Q: A loop leucine stands out at this site, offering a binder both its greasy side chain and its backbone. It belongs to a Teneurin YD-shell domain-containing protein from Comamonadaceae.

The target, possibly a single domain, is: MLLPGGQRIDYDIDPLNRRIGKRKNGQQQYRLIYLDDLRPLAELDAQGQLRSLFIYAGQGNAPTLMLREGKTWRLIADHLGSIRLVIDAETGQIGQRLDYDAWGRITHDSQPGFQPFGFAGGLYDPDTQLTRFGARDYDAETGRWTAKDPTLFQR

The starting 69-residue minibinder is: MENMTKEELRKEIEKTKKEIDAKAKYMDKDIRKVYEQAMKEYGNSENKLILIAFLMALRQLLKILEAKQ

Folding the sequences together gives this model.
Amino acid sequence: MLLPGGQRIDYDIDPLNRRIGKRKNGQQQYRLIYLDDLRPLAELDAQGQLRSLFIYAGQGNAPTLMLREGKTWRLIADHLGSIRLVIDAETGQIGQRLDYDAWGRITHDSQPGFQPFGFAGGLYDPDTQLTRFGARDYDAETGRWTAKDPTLFQR
Amino acid sequence: MENMTKEELRKEIEKTKKEIDAKAKYMDKDIRKVYEQAMKEYGNSENKLILIAFLMALRQLLKILEAKQ
Repeated sequence: MLLPGGQRIDYDIDPLNRRIGKRKNGQQQYRLIYLDDLRPLAELDAQGQLRSLFIYAGQGNAPTLMLREGKTWRLIADHLGSIRLVIDAETGQIGQRLDYDAWGRITHDSQPGFQPFGFAGGLYDPDTQLTRFGARDYDAETGRWTAKDPTLFQR
Repeated sequence: MENMTKEELRKEIEKTKKEIDAKAKYMDKDIRKVYEQAMKEYGNSENKLILIAFLMALRQLLKILEAKQ
């Protein structure tokens, strides 16, 4: 996918059509390891090192806990399953605060890139503004779903 | 609410690790890195309940991968 200004975003897609990684101008940004068809278990950083582990103890698409950089973080979701707060489970310190409009656009993000979950628990990409739910992307700017994840390399 | 003692959690963690290790041939390099680095960083964590939750999820993933062989 080509962005305005010439930035190139390529998603790595597995045989189940799930987003398992991202390249920006050819450079690996992260990889995801899935627990099941829909839910990531772990995220590796651009250097292939463990960044985050995701723990699912509730209902919904997003984890309730994240282990990252030696800390335990609690992800607090609203009634739609959208992540609103990420807090240090030991101290209560806010690591990230997210706000959304009625269409699922992020209107505030206090720590971009801290964790990948956003609207309704989907995987948000700030470069493309797409939110991934398994094999489908949602574009909050248009309010439309894609039928499949398009790849620019395949036409 | 959690009802297991720290010793009971420790034993369950060790049992689950043995089950994961027995399925190591179903790990790709990324899964192996996740497991090794998770245990290095969190394996001695005081929060054993969260560690066992992660390990049980990994065991489930490996069972799924084994079944696809």

How do they meet?

A: Binder helices 2 and 3 cover a hydrophobic patch of target strands and loops, including that leucine, L50. All structures and binding effects here are computed, and only experiments could confirm them.

Q: Binder N47 sits in a loop, with no steady target contact. How does N47S affect recognition?

A: Predicted recognition suffers, so the start remains the running best. S47 grazes target T72 and binder I50 gains contact with target I55, neither of which explains the loss.

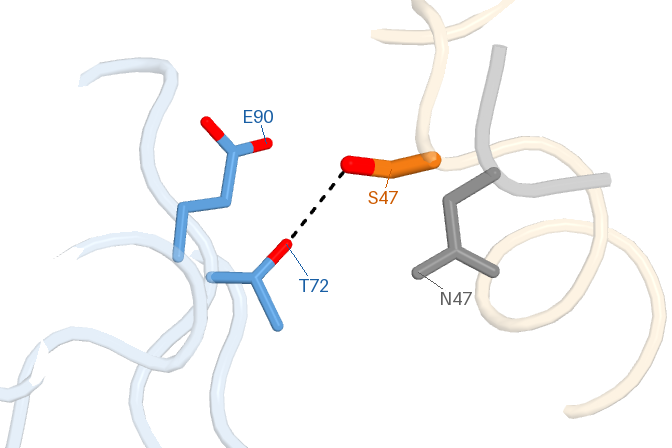
N47S beside target T72 and E90, with the old side chain gray, the new one orange and target residues blue. Each close-up shows one of several predicted models, with close polar atoms joined by dashes; the text goes by what most predictions agree on, which may be fewer bonds.

Q: A38, on helix 2, rests against target L53. Is A38G an upgrade or a downgrade?

A: A large predicted downgrade. No reliable bound arrangement emerges, perhaps because glycine removes the packing methyl group and loosens the helix.

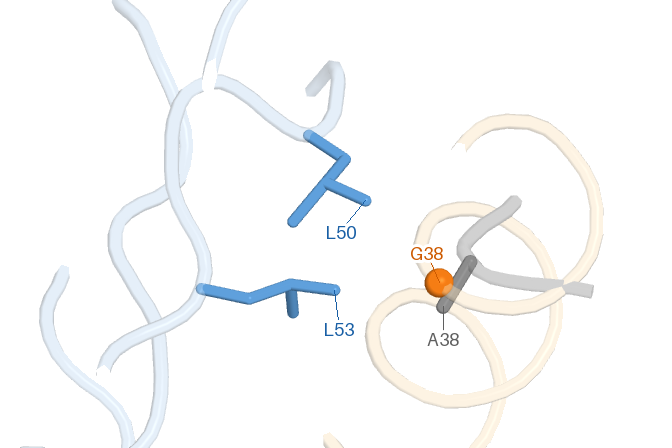
A38G overlaid on the earlier pose, with target L50 and L53.

Q: K40 on helix 2, and L49 and M56 on helix 3, make no lasting target contact. Weaker or stronger with K40E, L49V and M56R?

A: Much stronger in the prediction, and this becomes the running best. The new residues make no steady contact either, and binder K33 loses its hydrogen bond to the target G48 backbone. The contacts leave the gain unexplained, and no single mutation can take credit.

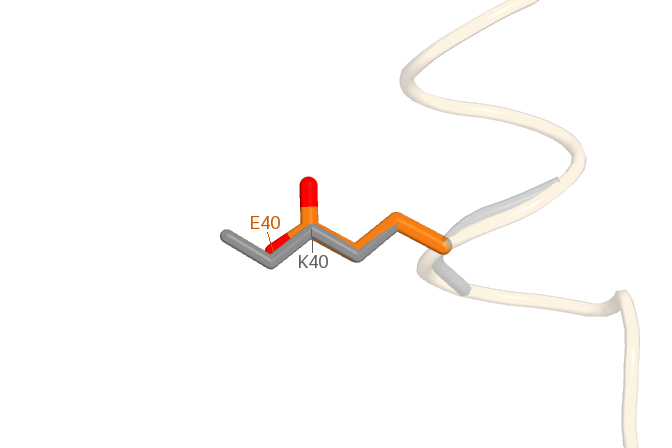
K40E, with no target residue close enough to draw.

Q: Suppose A38V is added, at that alanine against target L53. What happens to binding?

A: It is expected to weaken sharply. V38 still meets target L53, but binder Y42 loses that contact and its hydrogen bond to target R68, and binder E41 loses its bond to target G70. Binder Q60 and I64 pick up target L35 and D36. Branched valine probably crowds a spot that alanine just fills.

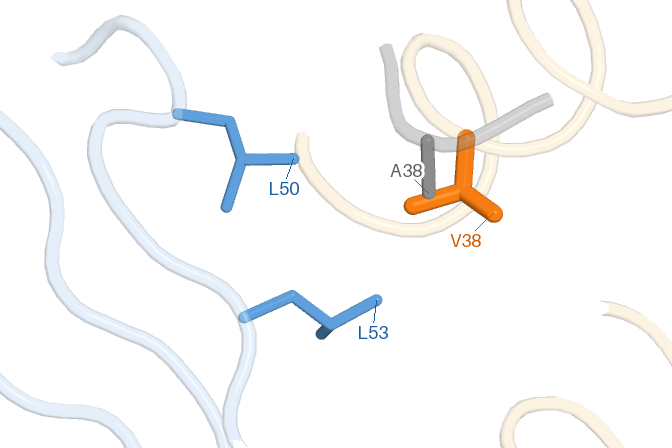
A38V with target L50 and L53.

Q: Q37, on helix 2, lies against target Q49 and L50, hydrogen-bonding to Q49 and the L50 backbone. Does Q37D make association less stable?

A: Yes, far less stable as modelled, with no dependable pose. Aspartate may be too short to reach those partners, and it cannot donate hydrogen bonds as glutamine does.

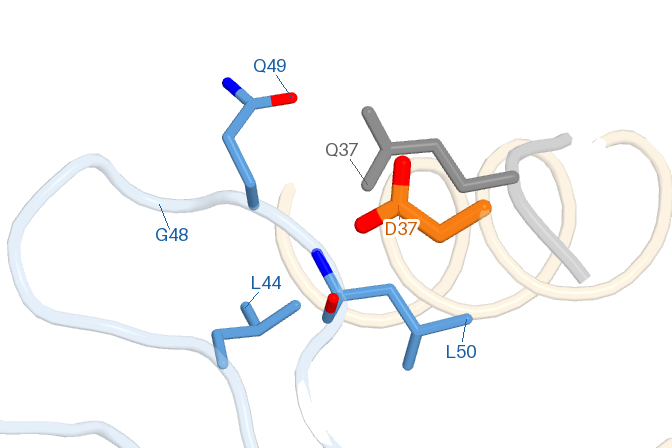
Q37D overlaid on the earlier pose, with target G48, Q49 and L50.

Q: Y42, on helix 2, contacts target L53, L67 and G70 and bonds to the R68 and G70 backbone. Binder N47 brushes target T72, and A57 on helix 3 meets target L35. What do Y42E, N47I and A57R do to recognition?

A: Predicted recognition suffers badly, and the binder cannot be placed with confidence. Putting charges against leucines is a plausible cause, though the mutations are not separated.

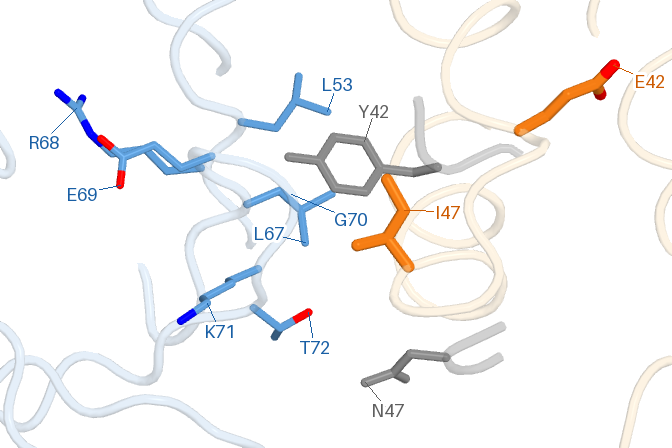
Y42E and N47I near target L53, L67, R68, G70 and T72.

Q: L61, on helix 3, only skims target I33, Y34, L35 and L41. Is L61I an upgrade or a downgrade?

A: A steep computed downgrade. I61 sits more firmly on target Y34, L35 and L41, but binder A38 loses target L53. Branching nearer the backbone may improve local packing while disturbing the fit elsewhere.

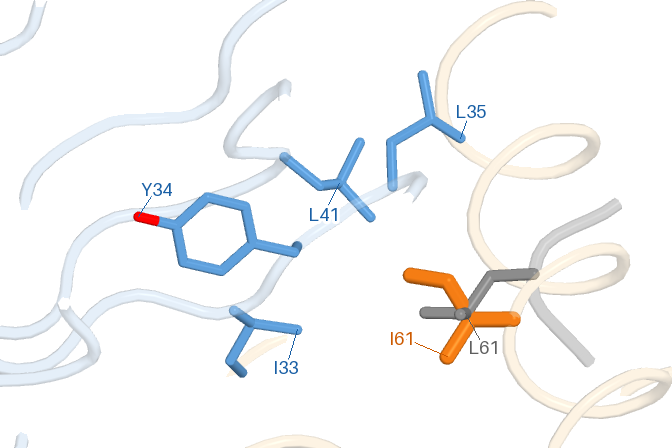
L61I with target I33, Y34, L35 and L41.

Q: Binder Q37 holds target Q49 and L50, binder E41 bonds to the target G70 backbone, and L58 on helix 3 grazes target L41. Weaker or stronger with Q37E, E41K and L58F?

A: Far weaker, by prediction, with no trustworthy pose. The lost amide, the reversed charge or the added bulk could each contribute.

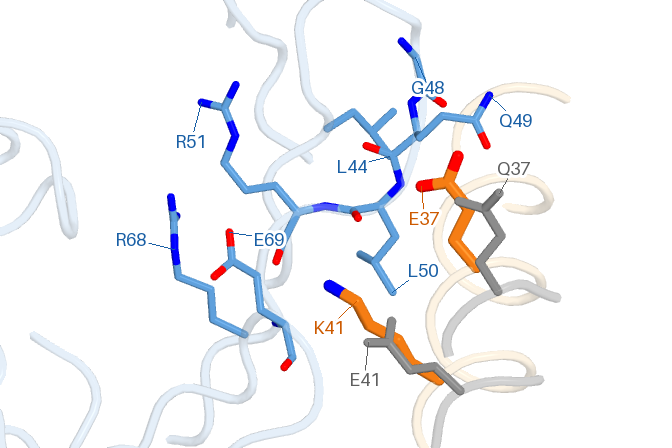
E41K and Q37E overlaid on the earlier pose, near target Q49, L50, R68 and E69.

Q: V34, on helix 2, nestles among target A42, L44 and L50, while binder A38 and Y42 share target L53. Suppose V34I, A38G and Y42R come together?

A: Binding is expected to fall greatly, and no clear pose forms. A38G is already damaging alone, so this step says little about the other mutations.

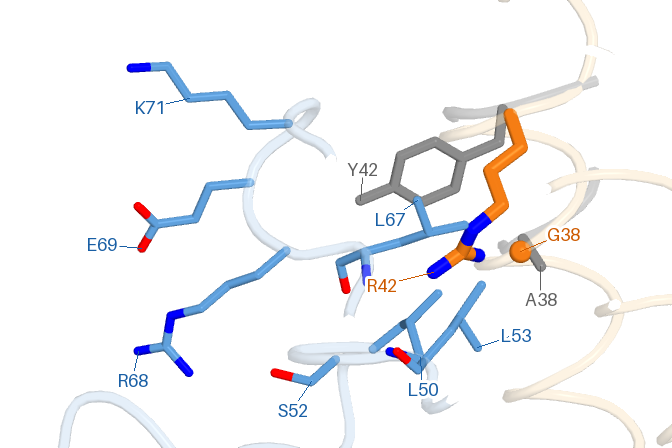
Y42R and A38G overlaid on the earlier pose, near target L50, L53 and L67.

Q: D30, on helix 2, forms a salt bridge with target R31 and touches I33 and L44. Binder E41 bonds to target G70, and binder L61 skims the patch around target L35. Do D30Y, E41K and L61P destabilize association?

A: Yes, severely in the prediction, leaving the placement uncertain. Proline may break helix 3, and tyrosine cannot keep the salt bridge, but the blame cannot be divided.

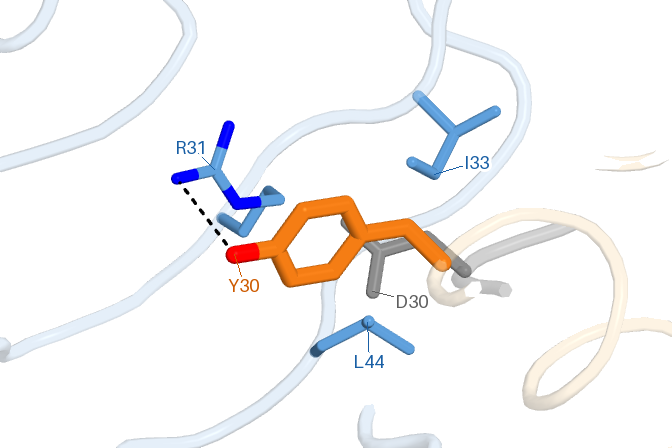
D30Y with target R31, I33 and L44.

Q: Binder A57 leans on target L35. How does A57G change recognition?

A: Computed recognition suffers greatly. G57 makes only glancing contact with target L35 and L41, although binder Q60 now reaches L35. Alanine probably supplies both close packing and helix stability.

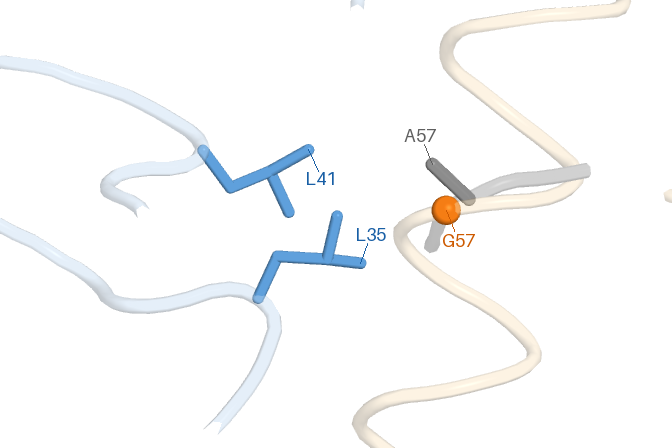
A57G with target L35 and L41.

Q: Binder D30 pairs with target R31, binder Y42 covers target L53 and L67, and F54 on helix 3 presses on target L41, L53 and I55. Is combining D30N, Y42E and F54L an upgrade or a downgrade?

A: A predicted downgrade, in a different pose. N30 contacts target L50 and bonds to its backbone, E42 has no steady partner, and L54 meets target I55 and L67. Losing the aromatic rings may leave the hydrophobic patch less well covered.

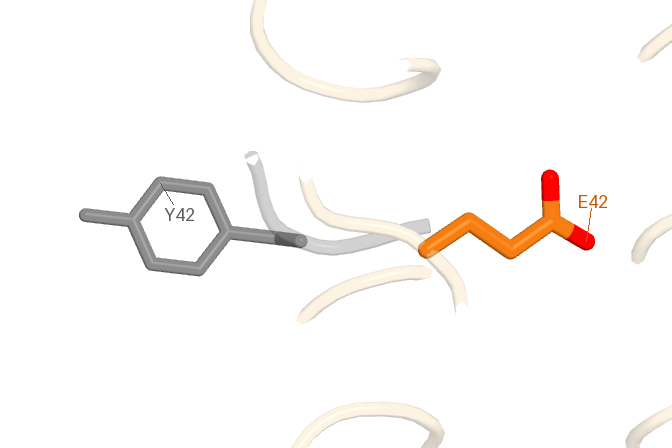
Y42E with the old binder overlaid on the new pose and no target residue close enough to draw.

Q: Binder V34 sits among target A42, L44 and L50. Weaker or stronger with V34A?

A: Much weaker as modelled, without a convincing bound position. Alanine is probably too small to fill that hydrophobic hollow.

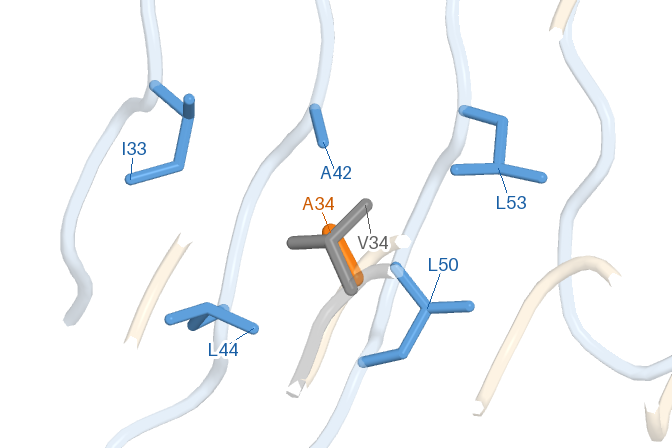
V34A overlaid on the earlier pose, near target A42, L44 and L50.

Q: Binder A38 touches target L53, binder E41 bonds to target G70, and binder L58 brushes target L41. Suppose A38S, E41D and L58F are introduced?

A: Predicted binding drops steeply, and the pose is unresolved. A hydroxyl against leucine may be unfavorable, though the shorter acid or larger ring could also matter.

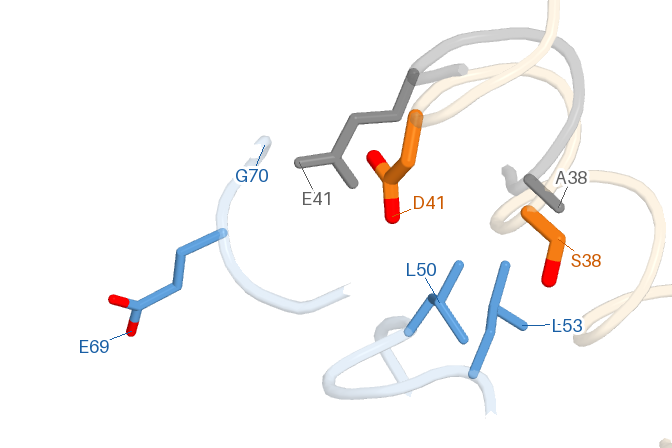
E41D and A38S overlaid on the earlier pose, with target L50, L53, E69 and G70.

Q: E41, on helix 2, bonds to the target G70 backbone. Does E41Q alone make association less stable?

A: No, modelled association becomes more stable, and E41Q joins the running best. The pose shifts, with Q41 lying against target L50 and bonding to its backbone. Binder I31 and V34 gain target L41, and binder K33 regains its bond to target G48. Binder D30 loses its salt bridge, and both it and V34 leave target L44. A neutral amide that can donate hydrogen bonds plausibly suits the L50 loop better than an acid.

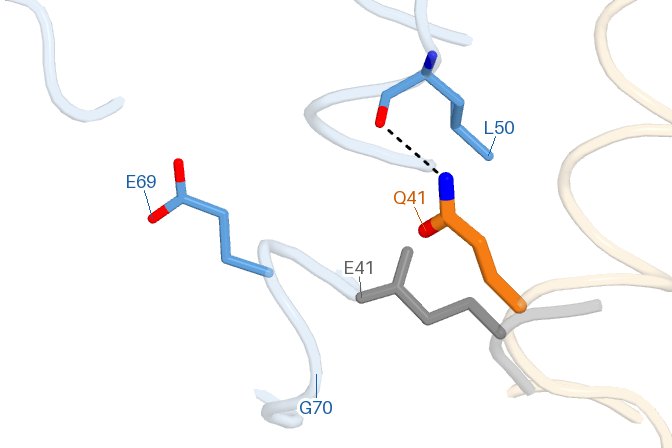
E41Q with target L50, E69 and G70.

Q: Binder Q37 now bonds to the target G48 and L50 backbone and touches Q49. On helix 3, I50 meets target L67, and F54 meets target L53 and L67. How do Q37E, I50V and F54W affect recognition?

A: Predicted recognition looks essentially the same, so the running best stays. E37 keeps target L50, V50 only grazes target L67, G70 and T72, and W54 keeps target L53. Binder K33 and Q41 lose their hold on the L50 loop, while binder I31, Y35 and Y42 gain target L35, L41 and R68, respectively. Gains and losses may cancel.

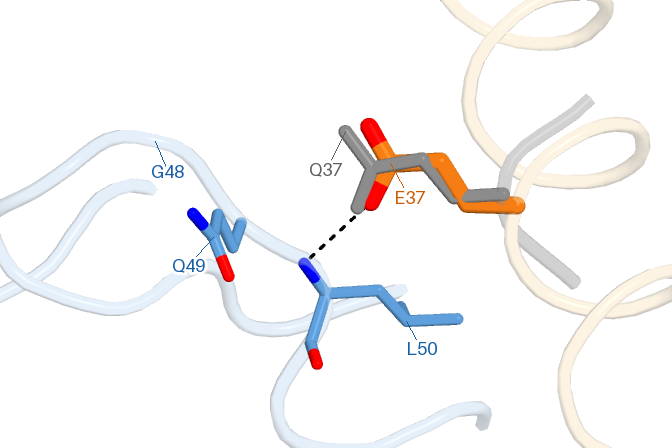
Q37E with target G48, Q49 and L50.

Q: Which design is best overall?

A: The one carrying K40E, E41Q, L49V and M56R, predicted to bind far better than the start: MENMTKEELRKEIEKTKKEIDAKAKYMDKDIRKVYEQAMEQYGNSENKVILIAFLRALRQLLKILEAKQ

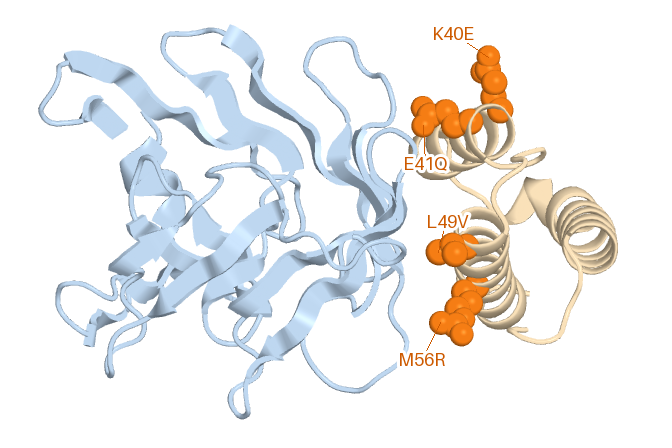
The whole final complex, with the target pale blue, the binder pale orange and side chains that differ from the start as orange spheres.

Q: What does this target want from a binder?

A: The predictions favor glutamines at binder positions 37 and 41, bonding to the backbone around target L50, beside a closely fitted hydrophobic face. In the confidently modelled final interface, binder V34 covers target I33, L41 and A42, while binder Y42, I50 and F54 gather on target L67. Binder A57 meets target L53 and I55, and binder Q60 bonds to the target F54 and Y56 backbone.

They also favor valine at binder position 34, alanine at 38 and 57, asparagine at 47 and leucine at 61. Aromatic rings at 42 and 54 look useful, although that evidence comes only from combined mutations. They disfavor glycine at 38 or 57, valine at 38, isoleucine at 61, shorter side chains at 34 or 37 and, less certainly, charges facing the target's leucines.